# Substitutions in a nanobody modelled against a lipocalin-like protein

The starting design was a 114-residue nanobody (VHH) set against loops and strands of its target, a lipocalin-like domain-containing protein from Cytophagales. All structures and binding outcomes here were predicted by computation, and none came from an experiment.

Target sequence: MKKLNTFFAGLMLLLLSLQVNAQTKKGVDYFEGKWKIAIPGTPLGDLKRLIILEKKDNGLSGVVKDDATGKEIAKISKVEVKDNEITIYYNANDVDAVLLLTRKDDEHVAGNLLEAYTVEGIRVKE

Starting design: QVQLVESGGGLVQVGGSLRLSCVVSGSISNILIIGWYRQAPGKRREMVADIASSGGTAYAGSVKGRFTISRDNAKKTSYLQMNNVKPEDTGVYYCRLIARDSYWGQGTQVTVSS

Modelled complex:
Amino acid sequence: MKKLNTFFAGLMLLLLSLQVNAQTKKGVDYFEGKWKIAIPGTPLGDLKRLIILEKKDNGLSGVVKDDATGKEIAKISKVEVKDNEITIYYNANDVDAVLLLTRKDDEHVAGNLLEAYTVEGIRVKE
Amino acid sequence: QVQLVESGGGLVQVGGSLRLSCVVSGSISNILIIGWYRQAPGKRREMVADIASSGGTAYAGSVKGRFTISRDNAKKTSYLQMNNVKPEDTGVYYCRLIARDSYWGQGTQVTVSS
């Protein structure tokens, strides 16, 4: 004899609806927020940056800061957004920098600066 | 107009030495980094060595202890001293400078023969 408790049936339907409504963040929704970026082994030393990305006009904008001091290094000129990758353009110390970040998992990114220096990054939780 | 001219490439025997030069000409200031990259057939271009205006350097792990980069800021020139060369050092070597924009030279071939 099958007994279906109304409470367990309701919970099962809620879990199914949560599973159906679960969405993997991508693009703007994934990359929005704050990221600690490490750029080791450059001729200028090991660099650490805080990247702050905010939604703007269906894309992203933001700033680049020195992670240790919090000093603003540059305002971001442009962000090109793909589902699992962004390209961040900014000018710092009269150099037009190009920073590529690729999604690794929900909290990690990897990529490069100027097609040369390896970059690793981790999401800052609020 | 900015031009980068590499020189010093050629044929070198395994274990030998070669010195590459990159001369930057034209109206450019604030050259932050001058570097050397290489591309072997069928491979992506890789950084070999970089030197900043301050004198700081970075090297690929495969060349540390064998290659030395230097620069002369007054002459806008970078040098790559390649010692104890190996077959895997064969490729086209490109000078790159990082200023406001990035600029690339035309490349110079280095061929390491046994």
């Amino acid at each position: 004899m099958k007994k279906l408790n109304t409470f367990f049936a309701g919970l099962m339907l809620l879990l199914l609806s949560l599973q159906v409504n679960a969405q993997t963040k991508k693009g703007v929704d994934y990359f929005e927020g704050k990221w600690k970026i490490a750029i080791p082994g450059t001729p200028l030393g090991d660099l650490k940056r805080l990247i702050i990305l905010e939604k703007k006009d269906n894309g992203l904008s933001g700033v680049v800061k020195d992670d240790a001091t919090g000093k603003e290094i540059a305002k971001i000129s442009k962000v090109e957004v793909k589902d699992n990758e962004i390209t961040i353009y900014y000018n710092a110390n009269d150099v037009d920098a190009v920073l590529l970040l690729t999604r690794k998992d929900d909290e990690h990114v990897a990529g490069n600066l100027l097609e040369a220096y390896t970059v690793e990054g981790i999401r800052v939780k609020e | 107009q900015v031009q980068l001219v590499e020189s010093g490439g050629g044929l070198v025997q395994v274990g030998g030495s070669l010195r590459l030069s990159c001369v930057v000409s034209g109206s450019i200031s604030n050259i932050l980094i001058i570097g050397w990259y290489r591309q072997a057939p069928g491979k992506r271009r890789e950084m070999v060595a970089d030197i900043a205006s301050s004198g700081g350097t970075a090297y690929a792990g495969s060349v540390k202890g064998r290659f030395t980069i230097s620069r002369d800021n007054a002459k806008k020139t970078s040098y790559l001293q390649m010692n104890n060369v190996k077959p895997e050092d064969t490729g086209v070597y490109y000078c790159r400078l990082i200023a406001r924009d990035s600029y690339w030279g035309q490349g110079t071939q280095v061929t390491v023969s046994s």

Numbering is sequential along each chain and follows no antibody scheme. Binder I33 in CDR1 and D50, A52 and A58 in CDR2 gathered around target P43, and D50 also hydrogen-bonded to target Y117. Binder L32 rested on target V95, and framework Y37 on target A116. In CDR3, R96 and I98 engaged target L114, while R100 paired with target D96, with binder D101 nearby.

## Round 1: D50L

Given D50L, the model expected greatly diminished binding. Binder D50 had lain against target P43 and Y117, hydrogen-bonding to the tyrosine, and the variant could not be placed reliably. Leucine is similar in size but cannot make that bond, which may explain the loss.

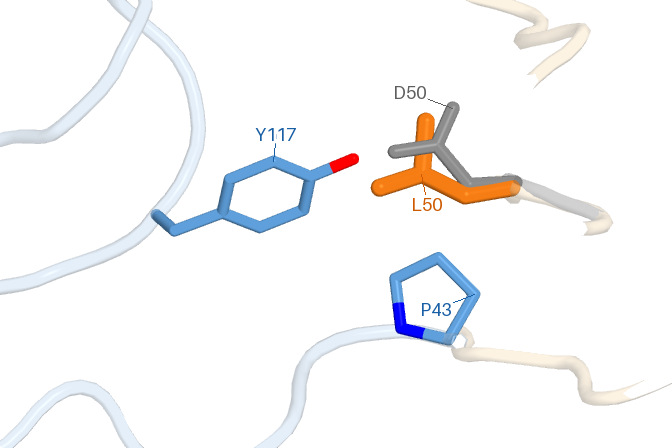
D50L overlaid on the earlier pose, with the old side chain gray, the new one orange, and target P43 and Y117 blue. Only one of the repeated predictions is pictured each time, with dashes for its possible hydrogen bonds; the text follows the consensus of the predictions, so the two can differ.

## Round 2: R96Q

The predicted binding outlook for R96Q was strongly negative. Binder R96 had donated a hydrogen bond to the backbone of target L114. Glutamine is also a donor but may be too short to reach, although no dependable pose emerged to confirm this.

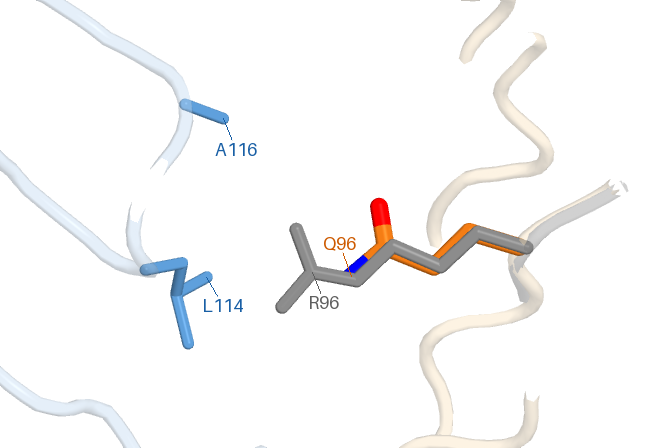
R96Q overlaid on the earlier pose, beside target L114 and A116.

## Round 3: T57I

The T57I substitution left predicted affinity about the same and was not kept. In CDR2, threonine had only grazed target T42 and P43, and isoleucine grazed P43 alone. The position seemed too peripheral for added hydrophobicity to matter.

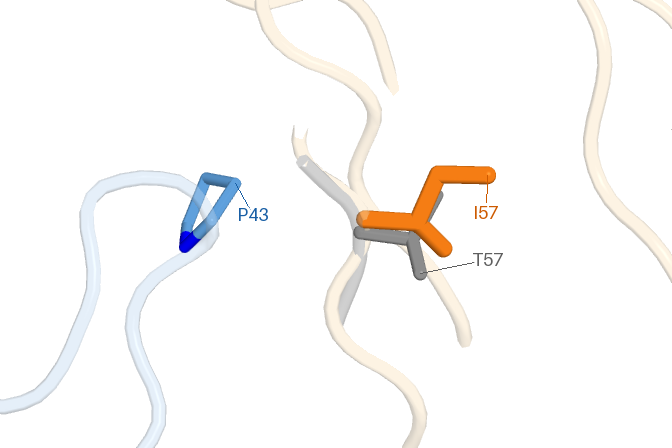
T57I beside target P43.

## Round 4: R100F

Grafting R100F onto the starting design loosened its modelled grip. Binder R100 had held target D96 through a salt bridge and a hydrogen bond between backbones. The variant's placement was uncertain, but an uncharged ring cannot form a salt bridge, a likely source of the cost.

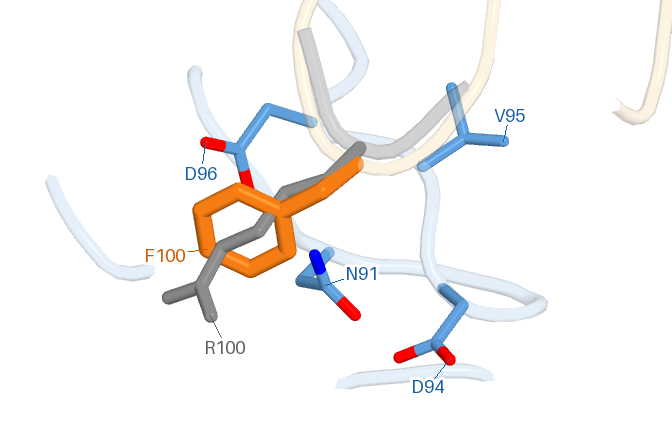
R100F with target N91, D94, V95 and D96.

## Round 5: R100S

With R100S in place, predicted binding was weaker than for the starting design. Binder S100 made a backbone hydrogen bond with target D94 but lost both links to target D96. A small polar residue and a large aromatic one had now both fallen short, suggesting that positive charge mattered here.

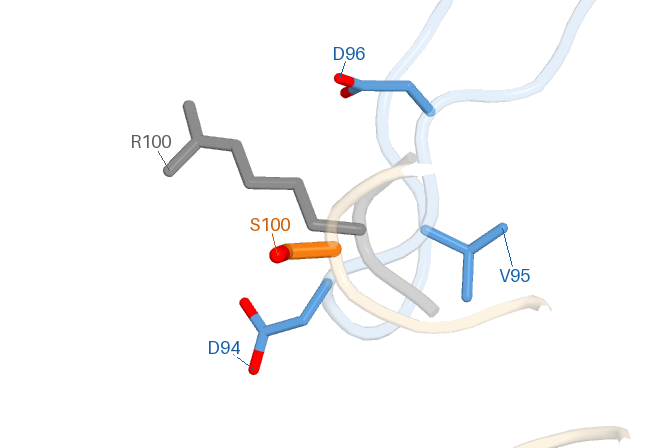
R100S with target D94, V95 and D96.

## Round 6: R96H

Given R96H, binding was expected to fall sharply. No reliable pose was found. Histidine is shorter than arginine and mostly neutral, so it plausibly failed to replace the bond to the backbone of target L114.

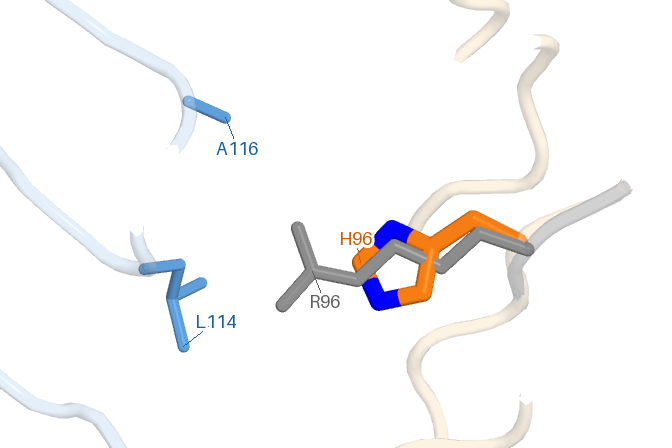
R96H superimposed on the earlier pose, near target L114 and A116.

## Round 7: A58D

For A58D, the computed outlook was much poorer. Binder A58 had fitted against target T42 and P43, and the variant had no well-defined placement. Aspartate probably brought too much bulk and charge to a spot suited to a methyl group.

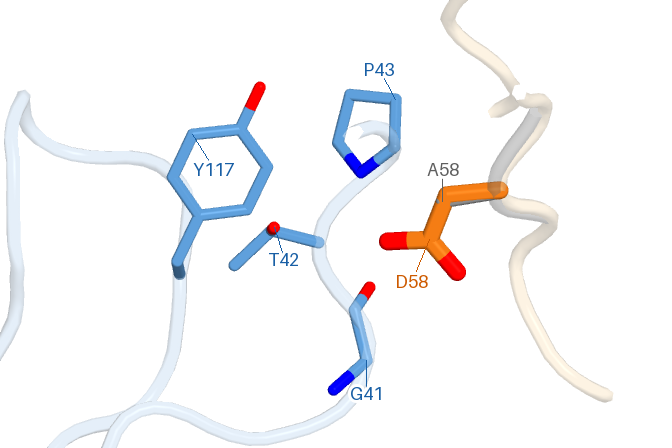
A58D overlaid on the earlier pose, with target G41, T42, P43 and Y117.

## Round 8: D50G

The D50G substitution compromised predicted affinity, though less severely than D50L. The pose was uncertain, and glycine has no side chain to meet target P43 or bond with target Y117. Both results pointed to a need for aspartate's polar group.

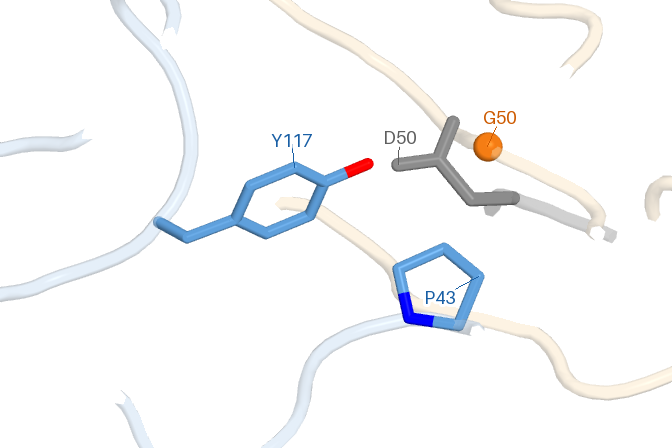
D50G with target P43 and Y117.

## Round 9: R100K

Introducing R100K improved the modelled grip, and the variant became the best design so far. Lysine kept the salt bridge and backbone hydrogen bond with target D96 and added a backbone bond with target D94. Its slimmer side chain may have let CDR3 settle against this acidic stretch while preserving the charge.

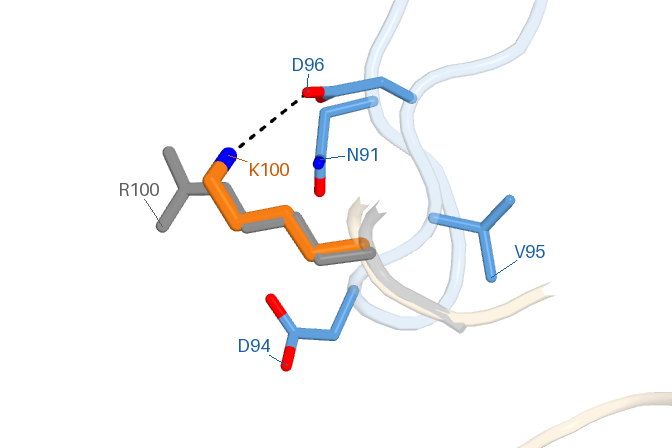
R100K with target N91, D94, V95 and D96.

## Round 10: L32F, K100R and S102T

With L32F, K100R and S102T in place, predicted binding was weaker than for the best design so far. Binder F32 lay against target L44 and V95, as leucine had, and binder position 102 still only brushed target L114. The restored arginine formed salt bridges with target D94 and D96 but lost the backbone bond to D94. Undoing the previous gain may have contributed, but the three effects could not be separated.

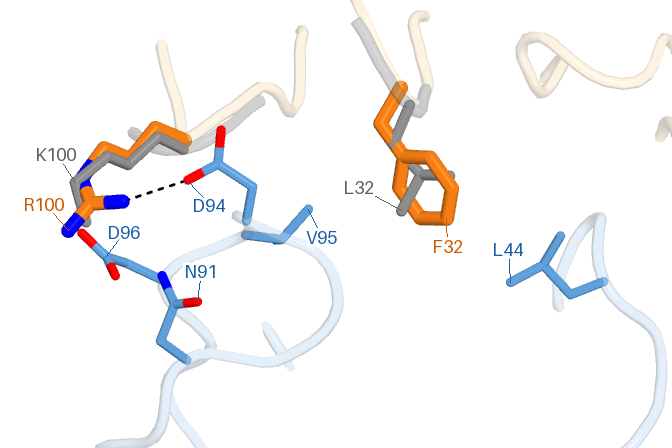
K100R and L32F with target L44, D94, V95 and D96.

## Round 11: R96G

Given R96G, the model expected far weaker binding. Glycine removed the side chain that had reached the backbone of target L114, and no trustworthy pose remained. Apparently nothing in this variant made up for that link.

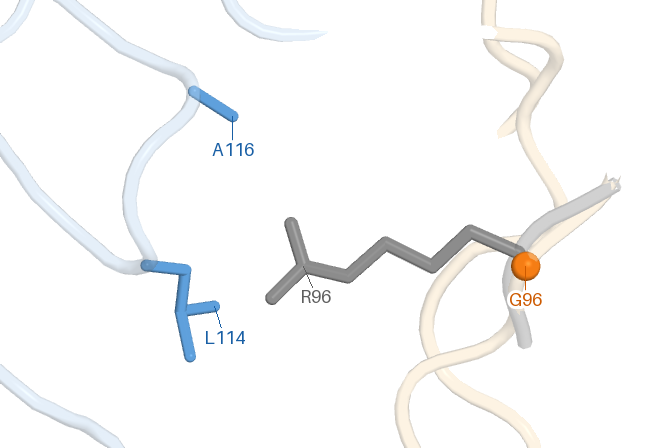
R96G superimposed on the earlier pose, beside target L114 and A116.

## Round 12: D101K

The predicted outlook for D101K was positive, and it was carried forward with R100K. Binder D101 had held a negative charge close to target D96, whereas lysine made only glancing contact there. The gain probably came from relieving repulsion, since no new salt bridge appeared.

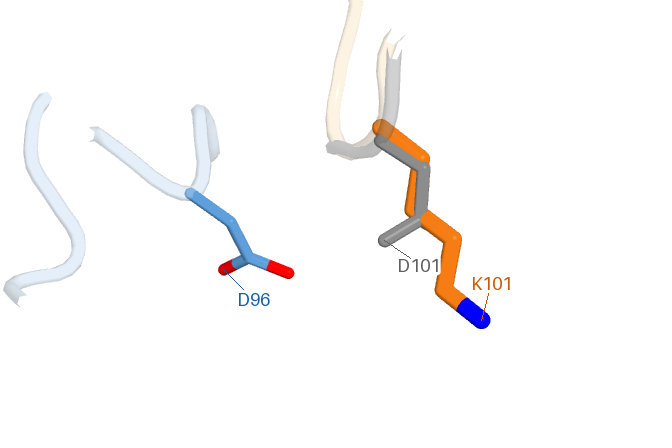
D101K beside target D96.

## Round 13: R96G

The R96G substitution, now on the design carrying K101, severely compromised predicted affinity. This time a pose was obtained, in which binder G96 had no lasting contact with the target. Binder I98 gained packing against target Y117, apparently too little to offset the lost bond to target L114.

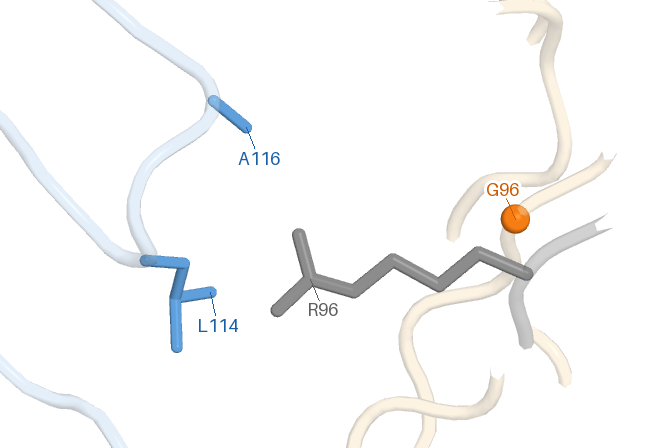
R96G with target L114 and A116.

## Round 14: I51L

Grafting I51L onto the best design so far left its modelled grip essentially unchanged, and it was not adopted. The faint contact of binder I51 with target P43 disappeared. Binder K100 gained packing against target D96 and lost its backbone bond to target D94, suggesting that this bond could be traded at little cost.

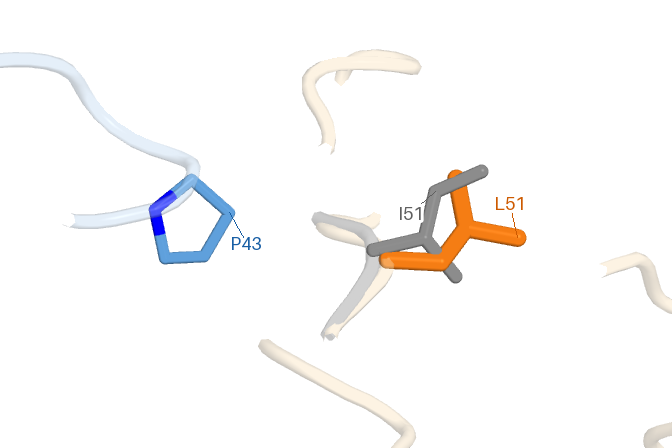
I51L near target P43.

## Round 15: L32M, I33E and G56R

With L32M, I33E and G56R in place, predicted binding was far weaker. Binder L32 had covered target L44 and V95, while binder I33 pressed on target P43 and G56 skimmed it. The variant could not be positioned with confidence. Placing charges beside the nonpolar proline was a plausible cause, though no substitution was tested separately.

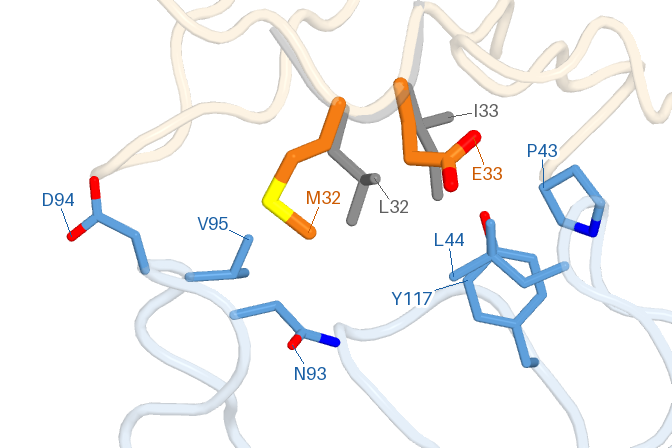
L32M and I33E overlaid on the earlier pose, with target P43, L44, V95 and Y117.

## Round 16: G56D

Given G56D, the model expected diminished binding. Aspartate, like glycine, scarcely met target P43, but binder L32 lost its packing with target L44, and binder K100 its backbone bond with target D94. Replacing a flexible CDR2 glycine may have shifted how the whole nanobody sat.

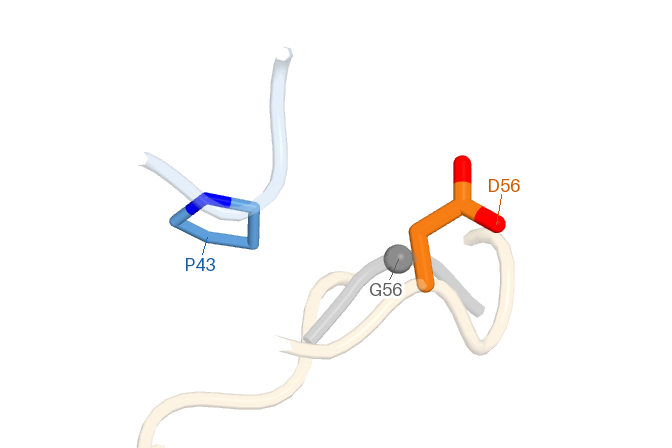
G56D near target P43.

## Round 17: R96M, I98L and K100L

For R96M, I98L and K100L together, the computed outlook was strongly negative. No clear pose emerged. These nonpolar side chains could supply neither the hydrogen bond to target L114 nor the salt bridge to target D96, and I98L reshaped a residue that had rested on L114. Their individual shares of the loss were unknown.

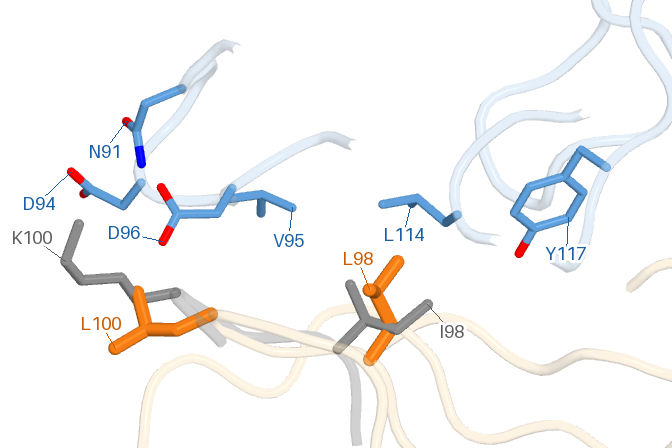
K100L and I98L with target D94, V95, D96, L114 and Y117.

## Round 18: L32K, I51L and R96G

The combination of L32K, I51L and R96G boosted predicted affinity, and all three were kept. Binder K32 still lay against target V95, presumably through its aliphatic stem, but no longer against target L44. Binder L51 brushed target P43, and G96 gave up the bond to target L114. New contacts arose in the binder's framework: R45 formed a salt bridge with target E115 and a hydrogen bond to its backbone, while M47 bonded backbone to backbone with target A116.

On the same parent design, R96G alone had been very damaging and I51L neutral, while L32K was never tried alone. The combination may have allowed a shift in seating in which framework contacts replaced the arginine's bond, but no single substitution could be credited.

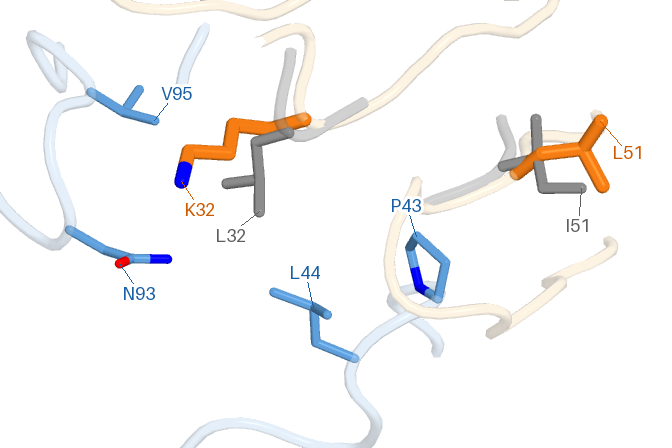
L32K and I51L with target P43, L44, N93 and V95.

## The final design

The best design overall came from round 18 and carried L32K, I51L, R96G, R100K and D101K. Its predicted binding was far better than that of the start, and its interface was modelled with confidence.

Final design: QVQLVESGGGLVQVGGSLRLSCVVSGSISNIKIIGWYRQAPGKRREMVADLASSGGTAYAGSVKGRFTISRDNAKKTSYLQMNNVKPEDTGVYYCGLIAKKSYWGQGTQVTVSS

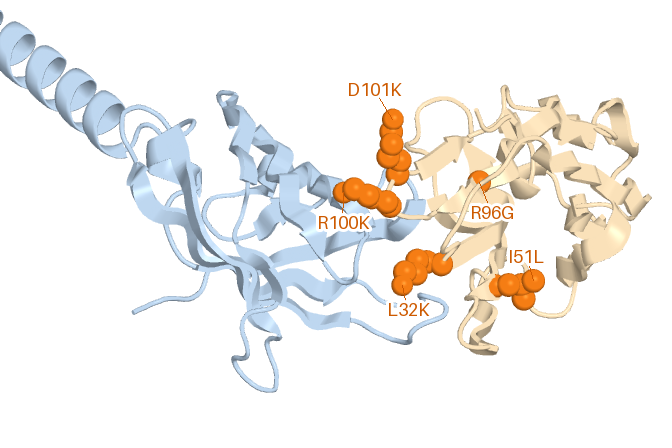
The final complex, with the target pale blue, the binder pale orange, and side chains that differ from the start as orange spheres.

## What this target wants from a binder

Around target T42 and P43, the predictions favored compact nonpolar side chains, supplied by binder I33, A52 and A58, together with D50 as a hydrogen-bond partner for target Y117. Variants that added charge at binder positions 56 or 58, or at 33 in combination, fared worse, as did both replacements of D50.

Near target D94 and D96, the predictions favored positive charge. Lysine did best at binder position 100 and was preferred to aspartate at 101, so uncharged residues at the first and acidic ones at the second appeared best avoided. In the final model, binder N30 also hydrogen-bonded to target D94, binder K32 and I98 covered target V95, and I98 met target L114.

Along target L114 to Y117, the predictions favored hydrogen bonding to the backbone. This came either from binder R96 or, in the final design, from framework R45 and M47, with R45 also pairing with target E115 and the binder's aromatic Y37 and W104 resting on target A116. Replacing R96 was heavily penalized except in the one combination where those framework bonds appeared.